# Nanobody swaps against a Bacillota helix-turn-helix domain

Target, a helix-turn-helix domain from Bacillota: MNINILKTLMEKENISMYRLSKLSGIENKSIWNIVNNKRKDPQISTVVKIAKALDLTNDEFAELCGYRKDD

Starting nanobody, numbered sequentially along the chain: QVQLQESGGGLVQAGGSLRLSCAASERRLSLYDVGWFRQAPGREREFLAQIEFLDDKTYYAESVKDRTTISRDNAKNTVYLEMNNLNADDTGIYFCAASTSGRTSRPSDYLYWGQGTQVTVSS

Co-folded model of the target and the binder:
């Protein structure tokens, strides 16, 4: 998961780590570790929970996952 | 970005009621704390009510709390404002707005705003 993209998406909406935790159902500590680069490769299920919590488009999800064919 | 559109305004008889809708697109409204504000000509925007994102906890301005209800229907991606016993002082443009800052009555804490709907109370 691209942490810089995650931070950009959170800042765009002014979404705190606490709000993301409540929206995703992921524990506050786990969100903190992900955002602060302490957990570099979270499971796909975790990434999907974050993406759904942020209501990402398919394009935004692809950027979050680092999947851009044209890049 | 969430796009907000108010509806349900118009001419209302004094002593009557209003029911405004704030429909959202592009994002789910459940991501946000949603507030209602109003603005009479020449005045600052006045906070009316807020519903929080997580547990639909509601907050009301003291001046209107006895006659005002805010609610959310996540299936319709819509927030409602009901206000009863209207009088001339309730005339103005009514706005819905979205925040991610928690409980707040300050317009500056709201990131996204609808264009507003006019409510006019006649006697």
């Amino acid at each position: 998961m691209n942490i810089n993209i995650l931070k950009t998406l959170m800042e765009k909406e002014n979404i705190s780590m606490y709000r993301l935790s409540k929206l995703s159902g992921i524990e506050n500590k786990s969100i903190w570790n992900i955002v602060n680069n302490k957990r570099k490769d979270p499971q796909i299920s975790t990434v999907v929970k974050i993406a759904k919590a942020l209501d990402l488009t398919n394009d935004e999800f692809a950027e979050l996952c680092g999947y851009r064919k044209d890049d | 970005q969430v796009q907000l559109q108010e509806s349900g305004g118009g001419l209302v008889q004094a002593g009557g009621s209003l029911r405004l809708s704030c429909a959202a697109s592009e994002r789910r409204l459940s991501l946000y704390d949603v507030g209602w504000f109003r603005q009479a000509p020449g005045r600052e925007r006045e906070f009316l009510a807020q519903i929080e994102f997580l547990d639909d906890k509601t907050y009301y301005a003291e001046s209107v709390k006895d006659r005002t209800t805010i609610s959310r229907d996540n299936a319709k991606n819509t927030v409602y404002l009901e206000m009863n016993n209207l009088n001339a002082d309730d005339t103005g443009i009514y706005f819905c707005a979205a925040s991610t800052s928690g409980r707040t009555s300050r317009p500056s804490d709201y990131l996204y705003w609808g264009q507003g709907t006019q409510v006019t109370v006649s006697s």

All structures and binding effects here are computed predictions, with no measurements behind them.

## F53G

F53G is predicted to be very harmful, so the starting design remains the running best. The binder's Phe53, in CDR2, lies against the target's helical residues Arg19, Lys22 and Leu23. Glycine has no side chain to cover that patch, which may be why this variant finds no reliable pose.

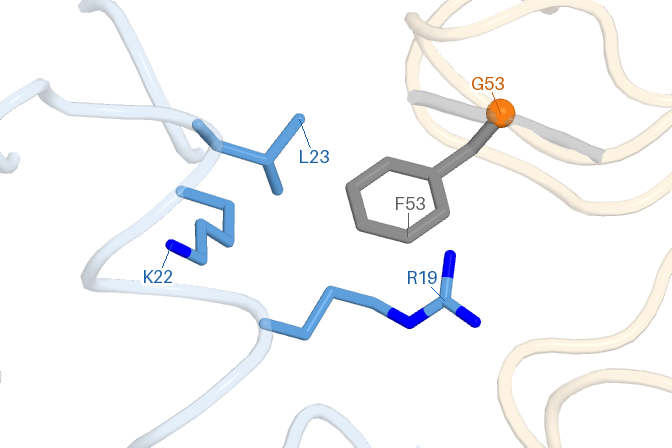
F53G overlaid on the earlier pose, with the old side chain gray, the new residue orange and target Arg19, Lys22 and Leu23 blue. In every panel, a dashed line is a polar contact in that particular model; the text goes by what most predictions agree on, which may be fewer bonds.

## E26M and T100E

E26M with T100E comes out far behind in the prediction and is dropped. Binder Glu26 only grazes target Asp55, but Thr100 in CDR3 hydrogen-bonds to the backbone of target Glu13 and Asn14. It also rests on Arg19 and bonds to it through its own backbone. A longer, charged glutamate may not fit there, though the pair's placement is too uncertain to tell.

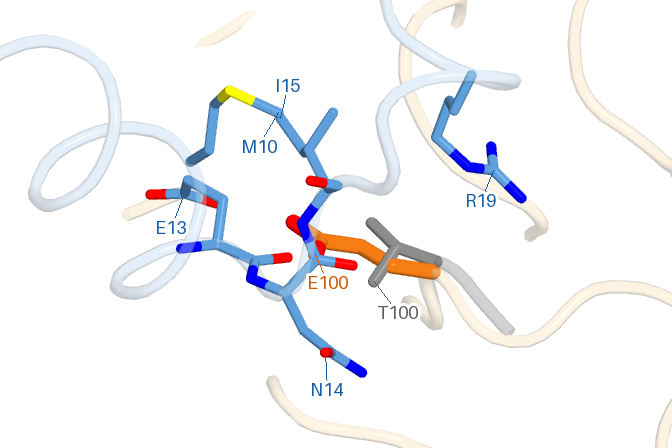
T100E overlaid on the earlier pose, near target Glu13, Asn14, Ile15 and Arg19.

## S30F and L31Y

Predicted binding is much weaker with S30F and L31Y, and neither is kept. In the binder's CDR1, Ser30 brushes target Leu23, while Leu31 sits against target Leu23 and Leu54 and makes a backbone hydrogen bond to Arg19. The variant has no dependable pose, perhaps because the rings crowd this hydrophobic patch.

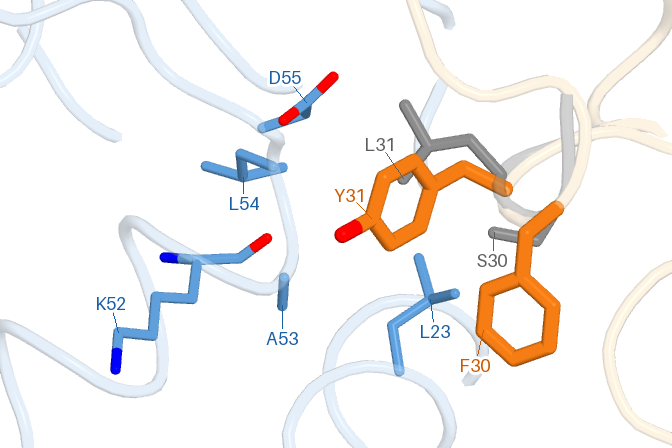
S30F and L31Y overlaid on the earlier pose, near target Leu23, Ala53, Leu54 and Asp55.

## L31V and Y32F

L31V with Y32F is computed to be favorable and becomes the running best. The binder's smaller Val31 keeps the backbone bond to target Arg19 but gives up leucine's steady packing. Phe32, lacking tyrosine's hydroxyl, rests against target Glu13 instead of hydrogen-bonding to it. Nearby, binder Arg27 gains a salt bridge with target Asp55 and escapes the like charge of Lys12. Better charge pairing may explain the gain, but neither swap can be credited alone.

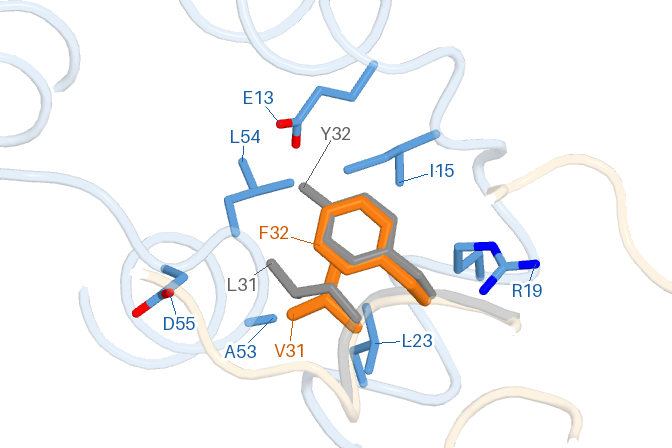
L31V and Y32F beside target Glu13, Arg19, Leu23 and Leu54.

## S30D and D33N

S30D with D33N is predicted to be strongly harmful, and the running best stands. Binder Asp33 forms a salt bridge with target Arg19, which neutral asparagine cannot do. Asp30 also puts a charge near the target's hydrophobic Leu23. Either could account for the lack of a convincing pose.

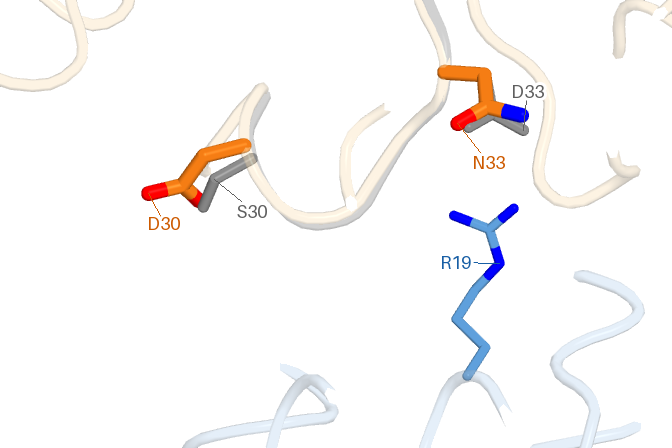
S30D and D33N overlaid on the earlier pose, with target Arg19.

## T100Q and S101L

T100Q and S101L together fall far behind in the prediction and are discarded. Binder Ser101 only skims target Asn14 and Arg19, whereas Thr100 bonds to the backbone of Glu13 and Asn14. Glutamine can hydrogen-bond too, but its longer reach may spoil that geometry. The model cannot place the variant with confidence.

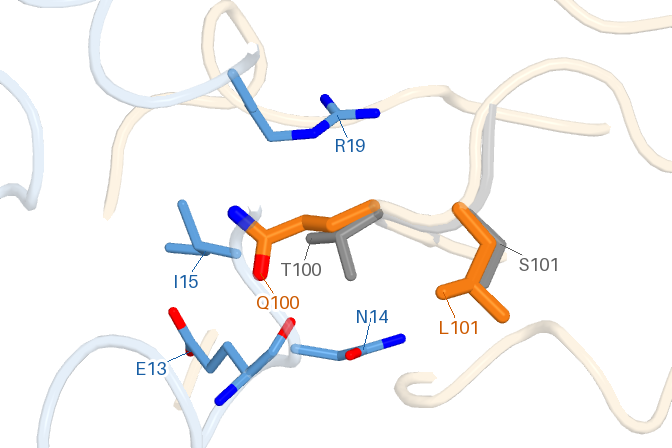
T100Q and S101L overlaid on the earlier pose, near target Glu13, Asn14, Ile15 and Arg19.

## F53Y and L111H

With F53Y and L111H, predicted binding is far weaker, so both are left out. Tyrosine adds a hydroxyl to the binder ring that covers target Arg19, Lys22 and Leu23. Histidine replaces a CDR3 leucine that leans on target Glu13. Both make packing surfaces more polar, a possible reason why no firm pose emerges.

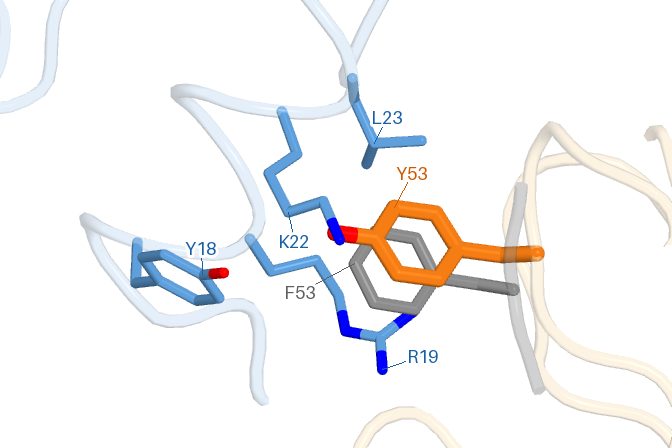
F53Y beside target Tyr18, Arg19, Lys22 and Leu23.

## R27Y and T100D

R27Y with T100D is computed to be highly unfavorable and is not kept. Binder Arg27 forms salt bridges with target Glu13 and Asp55, which tyrosine cannot replace. At binder position 100, aspartate lacks threonine's hydrogen-bond donor and brings negative charge toward Glu13. The pose becomes uncertain, and either change could be responsible.

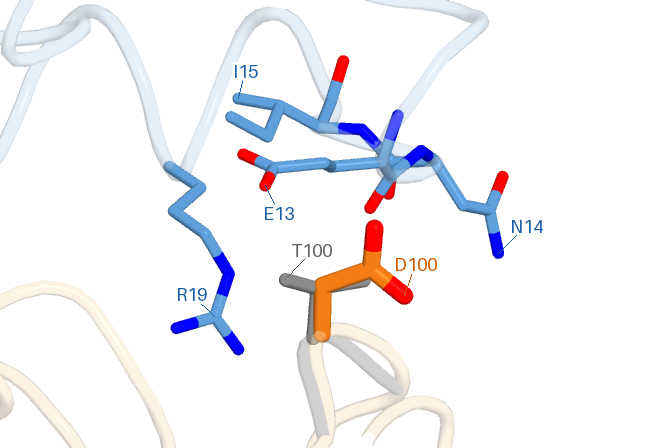
T100D overlaid on the earlier pose, near target Glu13, Asn14, Ile15 and Arg19.

## R27Y and S99I

R27Y paired with S99I comes out well behind in the prediction, leaving the running best unchanged. Binder Ser99 has only a glancing contact with target Arg19, and isoleucine adds bulk there. No trustworthy pose results. Sharing R27Y with the previous round suggests that the lost salt bridges matter, without proving it.

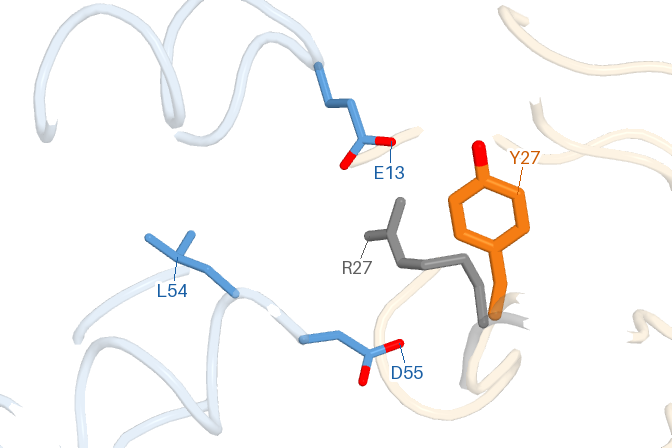
R27Y overlaid on the earlier pose, near target Glu13, Leu54 and Asp55.

## L54I

L54I is predicted to be helpful and joins the running best. The binder's Ile54, in CDR2, lies against target Lys22 just as leucine does, and binder Thr100 picks up packing on target Ile15. Isoleucine branches closer to the backbone, which may seat the loops a little differently. As the only swap, it earns the credit.

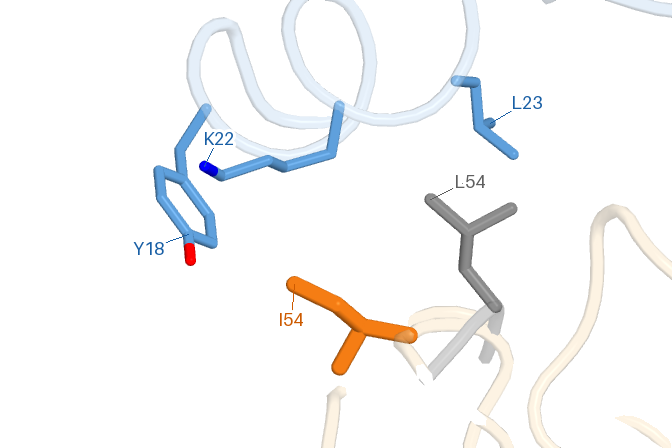
L54I beside target Tyr18, Lys22 and Leu23.

## K57S

Predicted binding is weaker with K57S, so lysine stays. Neither residue at this CDR2 position holds a steady contact with the target, yet binder Arg28 loses its packing on target Asp55. The effect seems indirect, and the contacts do not show how it arises.

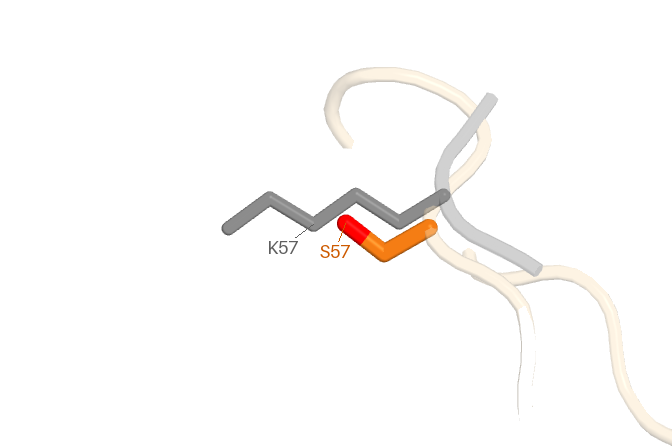
K57S, with no target residue near enough to draw.

## D33Y and Y112F

D33Y with Y112F is predicted to do great harm and is set aside. Tyr33 cannot keep the binder's salt bridge to target Arg19. Binder Tyr112 both packs against and hydrogen-bonds to target Glu13, and phenylalanine lacks the hydroxyl for that bond. Losing these polar links plausibly explains why the variant has no reliable pose.

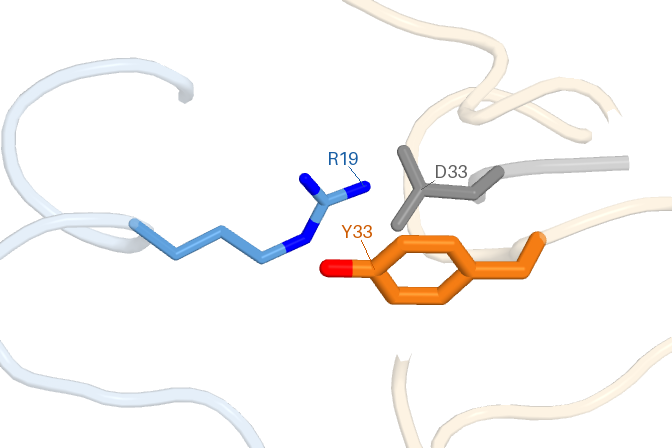
D33Y beside target Arg19.

## S30P, S99G, L111F and Y112P

S30P, S99G, L111F and Y112P together are computed to be very unfavorable, and none is retained. The binder's serines touch target Leu23 and Arg19 only lightly, while Leu111 and Tyr112 both press on Glu13. Pro112 removes a hydrogen-bonding ring, and the prolines and glycine could reshape the loops. With the pose unresolved, the cause cannot be narrowed down.

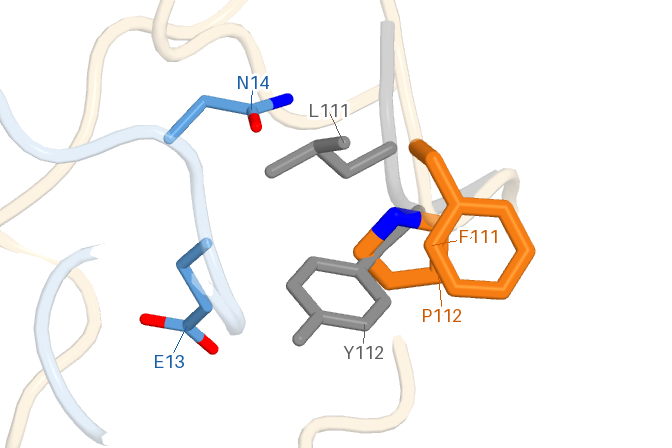
L111F and Y112P overlaid on the earlier pose, near target Glu13 and Asn14.

## E52N and S101L

E52N with S101L lands far behind in the prediction and is not carried forward. Binder position 52 has no steady target contact before or after. Leu101 grazes target Asn14 and Arg19, where serine grazes only Arg19. Elsewhere, binder Val31 loses the contact it has by now with target Leu23, and Thr100 comes off Ile15. These modest losses hardly explain so large a drop.

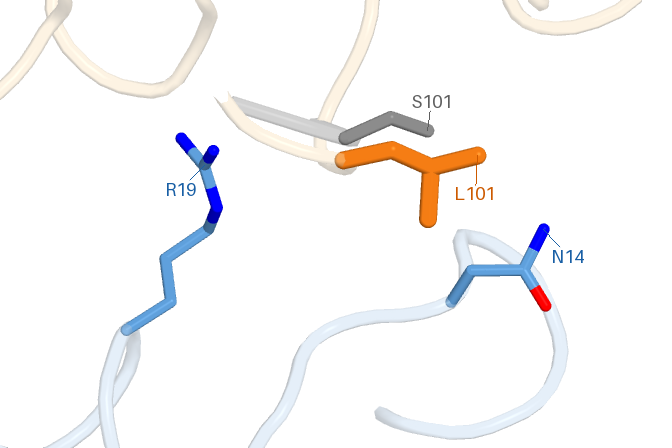
S101L beside target Asn14 and Arg19.

## E52N, F53G, S101L and S105T

E52N, F53G, S101L and S105T together come out ahead in the prediction, and all four enter the running best. Binder Gly53 gives up the ring's packing and just brushes target Arg19, Leu101 skims Asn14, and Asn52 and Thr105 make no lasting contact. Binder Val31 leaves target Leu23, but Arg27 gains hydrogen bonds to the backbone of target Leu54 and Asp55. The backbone of framework Gln1 also bonds to target Glu13.

F53G alone and the E52N and S101L pair each fare badly in earlier predictions, so context matters. Removing the ring may let this combination settle differently, though the role of S105T is not separated out.

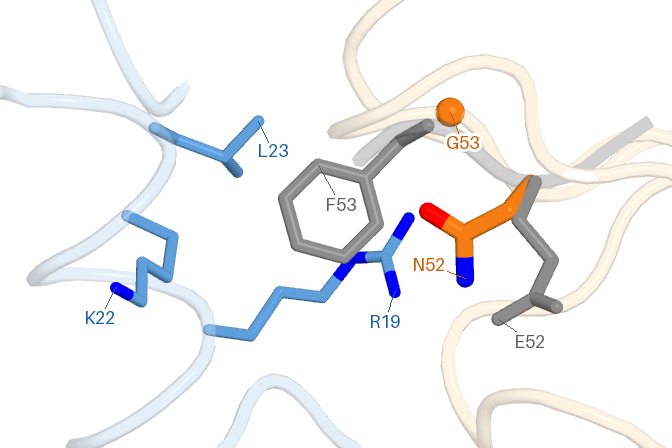
F53G and E52N near target Arg19, Lys22 and Leu23.

## R27N and G102R

Predicted binding is much weaker with R27N and G102R, so the running best holds. Binder Arg27 pairs with target Glu13, bonds to the backbone of Leu54 and Asp55, and lies against Asp55. Asparagine has neither its reach nor its charge. Arg102 also adds positive charge where glycine grazes target Arg19. Either may explain the unsettled pose.

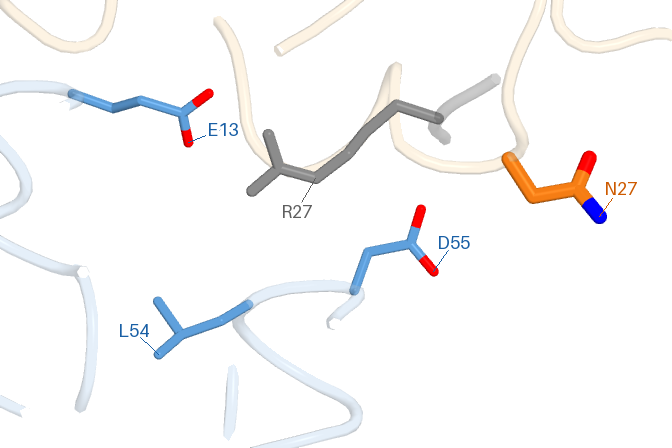
R27N overlaid on the earlier pose, near target Glu13, Leu54 and Asp55.

## R27F and L101Q

R27F with L101Q is predicted to be severely harmful and is dropped. The model finds no dependable pose. Binder Leu101 makes only slight contact with target Asn14, so the likelier cause is Phe27, which cannot supply arginine's salt bridge or side-chain hydrogen bonds.

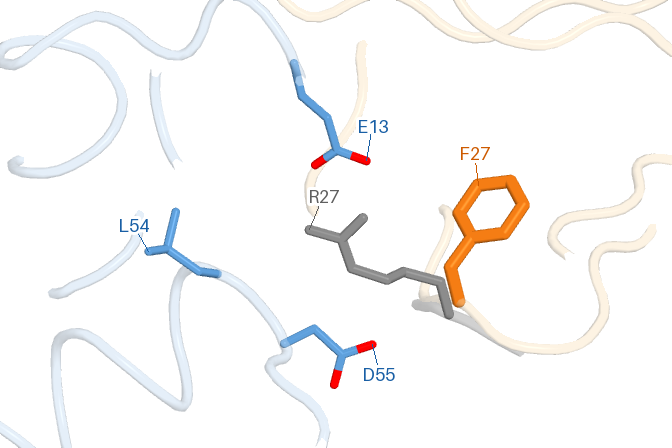
R27F overlaid on the earlier pose, near target Glu13, Leu54 and Asp55.

## Final design

The best design overall carries L31V, Y32F, E52N, F53G, L54I, S101L and S105T. Its predicted binding is far stronger than the starting design's, and its interface is modelled with confidence.

Final sequence: QVQLQESGGGLVQAGGSLRLSCAASERRLSVFDVGWFRQAPGREREFLAQINGIDDKTYYAESVKDRTTISRDNAKNTVYLEMNNLNADDTGIYFCAASTLGRTTRPSDYLYWGQGTQVTVSS

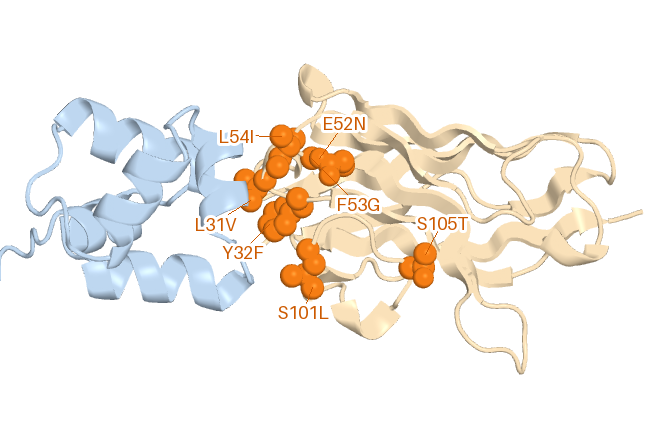
The final complex, with the target pale blue, the binder pale orange and the changed side chains as orange spheres.

## What this target wants

The predictions favor a binder that grips target Glu13, Arg19 and Asp55. On the binder, that means a long, positive arginine at 27, Arg28 against Asp55, and a negative aspartate at 33 facing Arg19. A small hydroxyl-bearing threonine at 100 reaches the backbone of target Glu13 and Asn14 while packing on Ile15 and Arg19. Binder Phe32, Leu111 and Tyr112 surround Glu13, with the tyrosine hydroxyl bonding to it. Branched hydrophobic side chains suit binder positions 31 and 54, where Val31 bonds to Arg19 through its backbone and Ile54 rests on Arg19 and Lys22.

The predictions argue against uncharged residues at binder positions 27 and 33, longer or acidic ones at 100, and rings at 30 and 31, although all were tried alongside other swaps. They also disfavor serine in place of Lys57, despite its lack of steady contact. Glycine at 53 is favored only in combination, so it is best carried over with Asn52, Leu101 and Thr105.